The binder covers a patch of loops, rich in aromatic rings and prolines, on a blue (type 1) copper domain-containing protein from an unclassified Gemmatimonadota bacterium. It is a nanobody, numbered sequentially along its chain. All structures and outcomes here come from computation, not experiment.

Target: MPLHLKRFAPWFHGAGRTSVPPAAVAGVAADVRMAIYKFGTDSVTIAAGQAVRWINDDPVEHTVTFDGTEGGSPVLPHNGTFIHRFDKPGRYTYHCTPHPFMKGVVIVK

Starting nanobody: QVQLQESGGGLVQAGGSLRLSCAASGSVSVLTIVTWYRQAPGKQREWVATMLSDGESYYASSVEGRFTLSRDNAKNTVYLQMNSLKPEDTAVYYCNLVQDKKYYWGQGTQVTVSS

Co-folded model of the target and the binder:
């Protein structure tokens, strides 16, 4: 494989990195893993003032892109993470920009 | 133990058509999720289209209406029909298969669209 394709095969090491939970982060109430072209928990419910952490387990890039005005993550490589705190109650839908069929929601109470 | 082989690339004039094939062989059970990516020189890899296990298909906005996915389960092959080709579609096209939580990639097929 040409070198510019290294991003397609992050498992060249033979011993894959296991998807272990990251160390607890204060204020993070839920982890959402992106794997197999899906948000693993596509609906999460948290309290206002709490955060969600997304972790990209896929060897391809993903984003967390909110459908409203909240913005979103940068491009997340394999093992990339994104943390977002939600201060107001509401229903916050999102998708992956490069894979718009990937959809999720955060419900903040 | 799954091998993917892309084929069908080549040189075509703008406005023309090509059909790419992604044929899976080896320990293939069912085509679950098949995705096409492309990469032009000096650019980041770009998602093109995905067919989910239920046959539902999704396309990047830059190709929607021009590219169509289909599959032949008897041949373990997914096709990307590319119509109304533009010079901007010039790239190496790669297919990706997910089976049993593992990702398999082909070696790519070159598509060159001349103006």
């Amino acid at each position: 494989m040409p070198l510019h394709l290294k991003r397609f095969a992050p498992w060249f090491h033979g011993a894959g990195r296991t998807s272990v939970p990251p160390a607890a982060v204060a204020g993070v109430a839920a982890d959402v893993r992106m794997a197999i072209y899906k948000f693993g928990t596509d609906s999460v419910t948290i309290a206002a003032g709490q955060a969600v952490r997304w972790i990209n387990d896929d060897p391809v890039e993903h984003t967390v892109t909110f459908d409203g005005t909240e913005g979103g993550s940068p491009v997340l490589p394999h093992n990339g993470t994104f943390i977002h705190r939600f201060d107001k109650p509401g229903r916050y839908t999102y998708h992956c920009t490069p894979h718009p069929f990937m959809k999720g929601v955060v419900i903040v109470k | 133990q799954v091998q993917l082989q892309e084929s069908g690339g080549g040189l075509v004039q703008a406005g023309g058509s090509l059909r790419l094939s992604c044929a899976a062989s080896g320990s293939v059970s069912v085509l679950t999720i098949v995705t096409w990516y492309r990469q032009a020189p000096g650019k980041q890899r770009e998602w093109v289209a995905t067919m989910l296990s239920d046959g539902e298909s999704y396309y990047a906005s830059s190709v929607e209406g021009r590219f169509t996915l289909s599959r032949d389960n008897a041949k373990n092959t997914v096709y990307l029909q590319m119509n109304s080709l533009k010079p901007e579609d010039t790239a190496v096209y790669y297919c990706n298969l997910v089976q049993d939580k593992k990702y398999y990639w082909g070696q790519g097929t070159q598509v060159t669209v001349s103006s």

Each step alters the baseline, the best design so far.

## Step 1: positions 35 and 103

Problem: What happens with T35W in the binder's CDR1 and Y103H in CDR3?

Solution: Predicted affinity is far lower, with no reliable docking. Both original residues lie against target Y37, and Y103 also hydrogen-bonds to target D58 and the I36 backbone. Tryptophan may crowd the site, or histidine may cover too little.

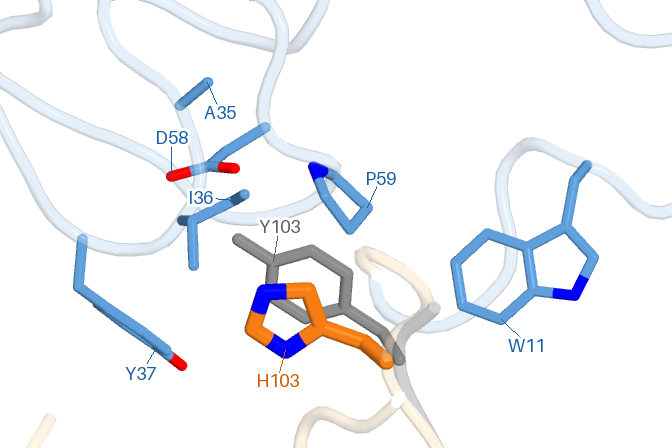
Y103H overlaid on the earlier pose near target I36, Y37, D58 and P59, with the old side chain gray, the new orange and the target blue. Dashes in these pictures mark polar contacts in a single prediction; the text follows the consensus of the predictions, so the two can differ.

## Step 2: position 58

Problem: How does Y58I in CDR2 fare?

Solution: Predicted affinity decreases sharply. Binder Y58 rests on target F101, whereas the variant finds no dependable pose. A branched chain probably cannot replace that ring-to-ring contact.

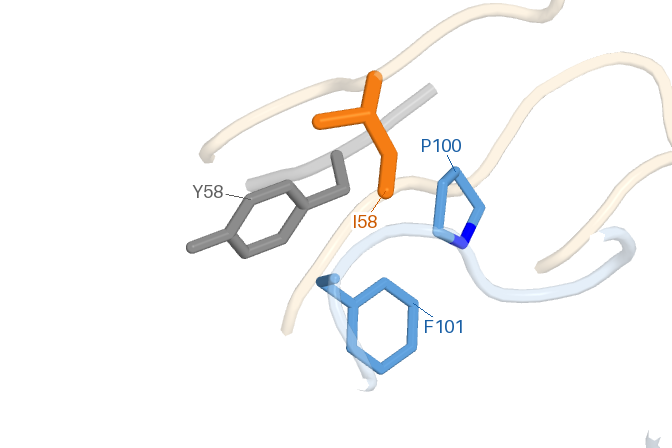
Y58I beside target P100 and F101.

## Step 3: position 58

Problem: What about Y58K?

Solution: The predicted effect is negative, and the binder's placement becomes uncertain. Flexible, charged lysine seems a poor partner for target F101.

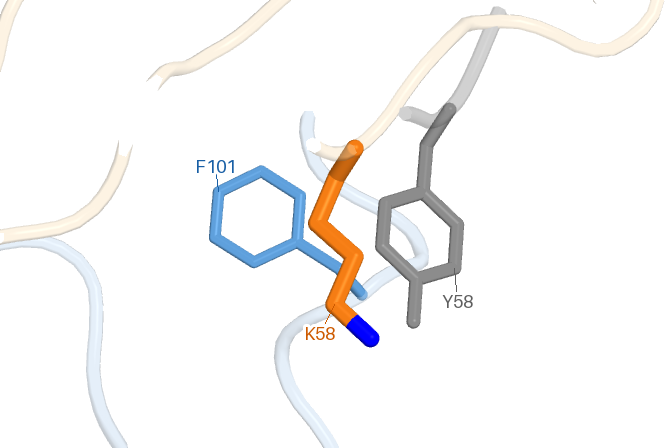
Y58K beside target F101.

## Step 4: positions 52 and 98

Problem: What do L52W in CDR2 and V98E in CDR3 do together?

Solution: They are expected to hurt badly, and no convincing complex forms. L52 originally meets target F101, and V98 meets target I36 and Y37. Excess bulk or charge on this hydrophobic surface could be responsible.

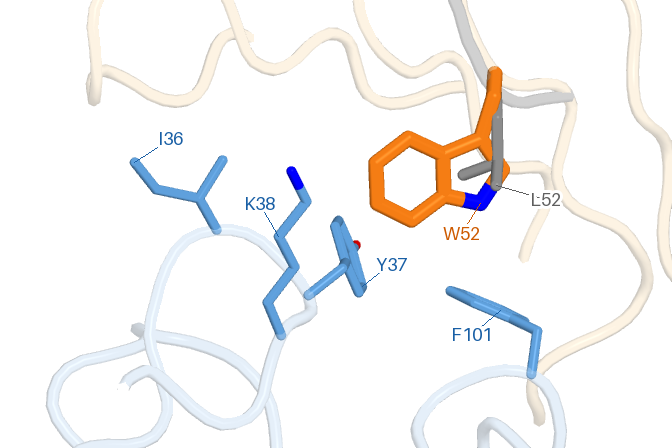
L52W overlaid on the earlier pose near target Y37, K38 and F101.

## Step 5: position 52

Problem: How does L52F compare?

Solution: Predicted affinity increases, making this the baseline. Phenylalanine keeps leucine's contact with target F101 and also reaches target K38, plausibly lying along the lysine's hydrocarbon stem.

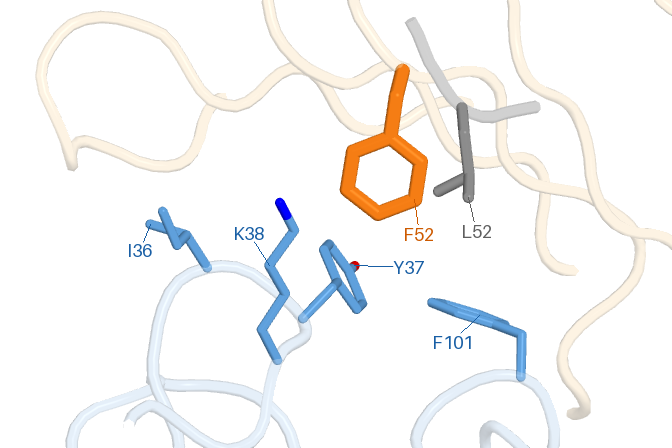
L52F beside target K38 and F101.

## Step 6: positions 101 and 103

Problem: What follows from K101E and Y103P in CDR3?

Solution: The variant scores far below the baseline and lacks a trustworthy pose. Binder K101 only grazes target I36, so the likelier cause is proline, which removes Y103's ring and hydrogen bonds and constrains the backbone.

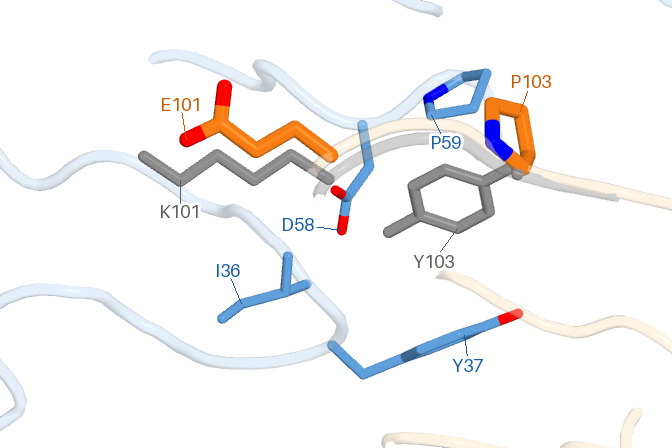
Y103P and K101E overlaid on the earlier pose near target I36, Y37, D58 and P59.

## Step 7: positions 96 and 103

Problem: What is the effect of N96D and Y103Q in CDR3?

Solution: Predicted affinity is about unchanged, so the baseline stays. The pose shifts: D96 loses asparagine's hydrogen bond to target Y37, Q103 rests only on target V60, and binder T35 and Y37 lose contact with target Y37. New contacts may compensate, from binder F52 to target Y37 and binder V98 to target P59.

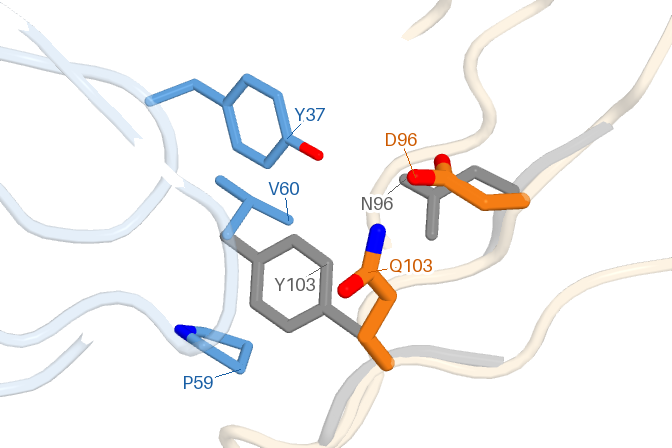
Y103Q and N96D near target Y37, P59 and V60, with the old binder overlaid on the new pose.

## Step 8: positions 29 and 103

Problem: How do S29T in CDR1 and Y103W fare?

Solution: Predicted affinity is higher, and both enter the baseline. W103 gives up tyrosine's hydrogen bonds but still covers target Y37, D58 and P59, adding V60. Residue 29 has no stable contact in either form, so the broader ring is the likelier contributor, though it is not tested alone.

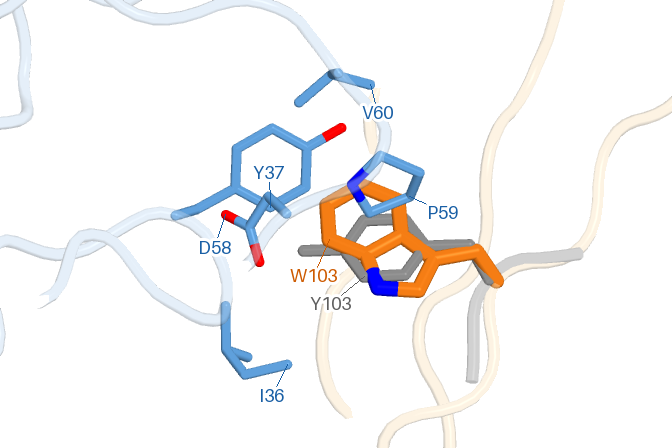
Y103W beside target I36, Y37, D58, P59 and V60.

## Step 9: positions 33 and 58

Problem: What if I33R in CDR1 accompanies Y58I?

Solution: The predicted effect is strongly negative, with no settled pose. I33 lies against target I36 and Y37, where arginine may fit poorly, but Y58I is already very damaging alone.

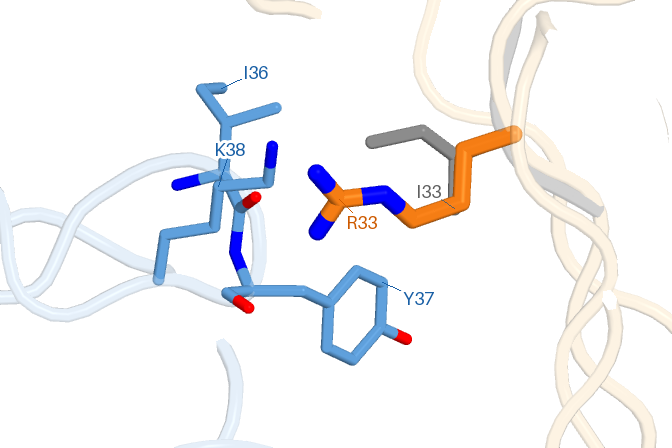
I33R overlaid on the earlier pose near target I36, Y37 and K38.

## Step 10: positions 52 and 96

Problem: What comes of F52D with N96R?

Solution: Predicted affinity decreases greatly, and docking is unreliable. Aspartate removes the ring against target K38 and F101, while arginine may be too long where N96 hydrogen-bonds to target Y37.

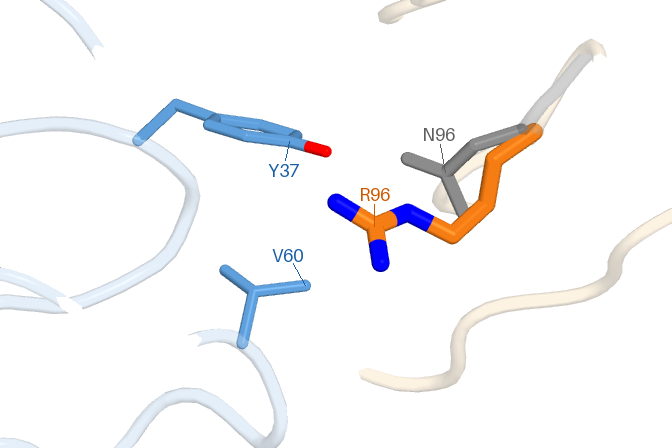
N96R overlaid on the earlier pose near target Y37 and V60.

## Step 11: positions 52 and 103

Problem: How do F52L and W103F compare with the baseline?

Solution: They score far below it. L52 keeps target F101 but loses K38, undoing step 5. F103 retains tryptophan's partners and adds target I36, so the contacts alone do not explain so large a drop.

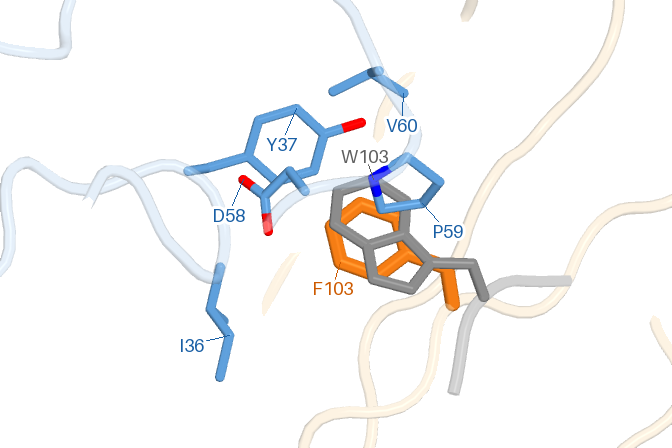
W103F beside target I36, Y37, D58, P59 and V60.

## Step 12: positions 96 and 101

Problem: What do N96V and K101G do?

Solution: Predicted affinity is lower. V96 cannot make asparagine's hydrogen bond to target Y37, and G101 only brushes target I36, which K101 lies against in this baseline. Binder V98 also loses target Y37; a new hydrogen bond from binder T35 to that tyrosine apparently falls short of compensating.

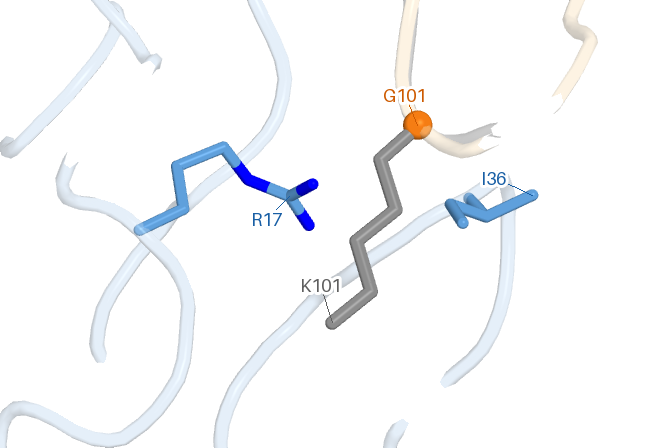
K101G near target R17 and I36, with the old binder overlaid on the new pose.

## Step 13: positions 58 and 103

Problem: What happens with Y58T and W103L?

Solution: These substitutions are expected to hurt greatly, and the complex is poorly defined. Each removes a ring, one from target F101 and the other from target Y37, D58, P59 and V60, probably leaving too little coverage.

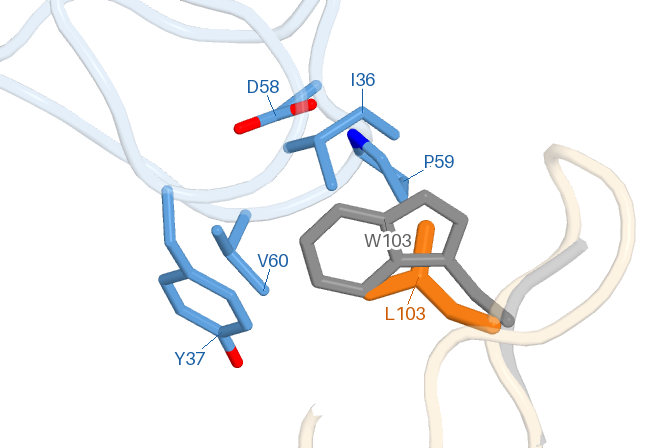
W103L overlaid on the earlier pose near target Y37, D58, P59 and V60.

## Step 14: positions 50 and 96

Problem: How do T50D in CDR2 and N96Y fare?

Solution: Predicted affinity is much lower, without a credible pose. Aspartate puts charge where T50 touches target F101, and tyrosine adds bulk where N96 bonds to target Y37. Either could be disruptive.

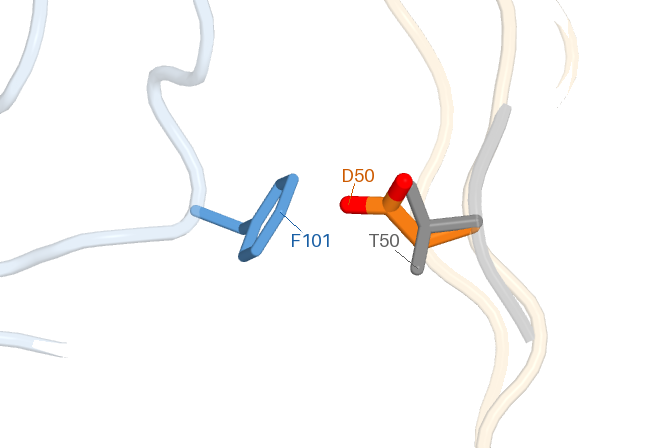
T50D overlaid on the earlier pose near target F101.

## Step 15: positions 98 and 103

Problem: What results from V98M with W103R?

Solution: The pair scores far below the baseline. In a shifted pose, M98 adds target D58 and P59 to valine's contacts, but R103 keeps only P59 and V60. Binder F52 gains target Y37, while binder T35, Y37 and N96 lose their packing or hydrogen bonding with it. Step 7 tolerates similar losses, so they are at most a partial explanation.

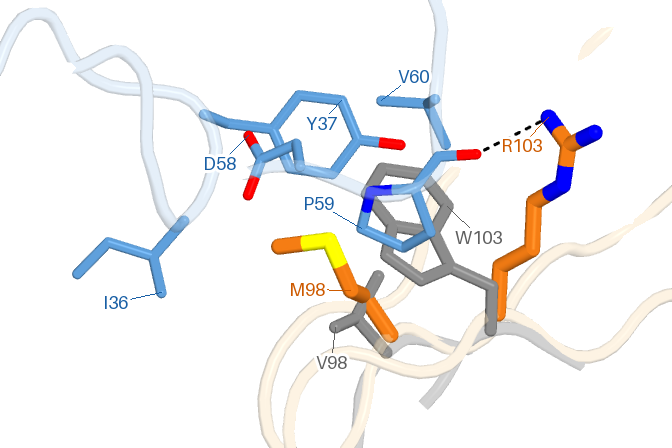
W103R and V98M near target I36, Y37, D58, P59 and V60, with the old binder overlaid on the new pose.

## Step 16: positions 32 and 33

Problem: What is the effect of T32D and I33V in CDR1?

Solution: The predicted effect is positive, and both are kept. Residue 32 makes no lasting contact before or after, and the smaller V33 keeps target Y37 while losing I36. These contacts do not account for the gain.

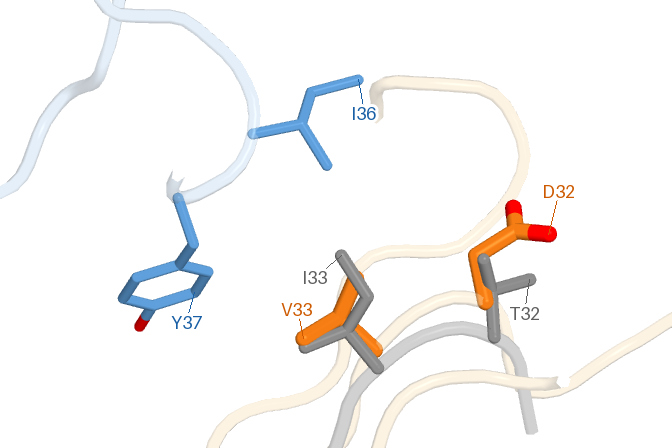
I33V and T32D near target I36 and Y37.

## What this target wants

The best design carries S29T, T32D, I33V, L52F and Y103W. Its modelled interface is confident, and its predicted affinity is far higher than at the start.

Final nanobody: QVQLQESGGGLVQAGGSLRLSCAASGSVTVLDVVTWYRQAPGKQREWVATMFSDGESYYASSVEGRFTLSRDNAKNTVYLQMNSLKPEDTAVYYCNLVQDKKWYWGQGTQVTVSS

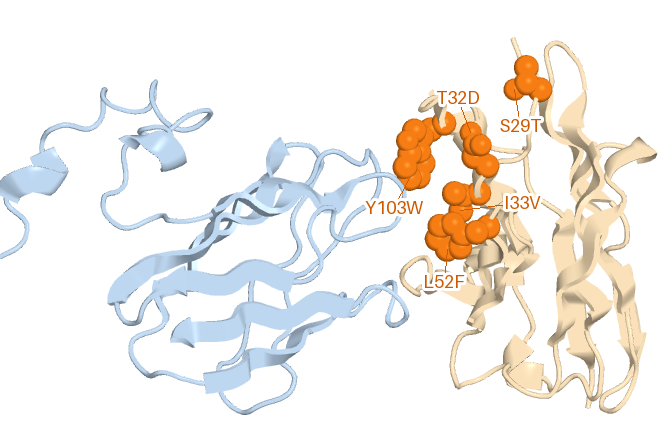
The final complex, with the target pale blue, the binder pale orange and the substituted side chains as orange spheres.

The predictions favor enclosing the target's Y37 and F101 rings. Around target Y37, they favor compact binder residues V33, T35 and V98, with hydrogen bonds from binder N96 and Y37, the latter also bonding to target H99. Around target F101, they favor uncharged T50 and aromatic W47, F52 and Y58, with F52 also reaching target Y37 and K38. At binder position 103, tryptophan fares best, spanning target Y37, D58, P59 and V60, while binder W105 also covers V60.

The clearest thing to avoid is losing the ring at binder position 58. Mostly from paired substitutions, the predictions also discourage charge at 33, 50, 52 or 98, bulk at 35 or 96, and replacing W103.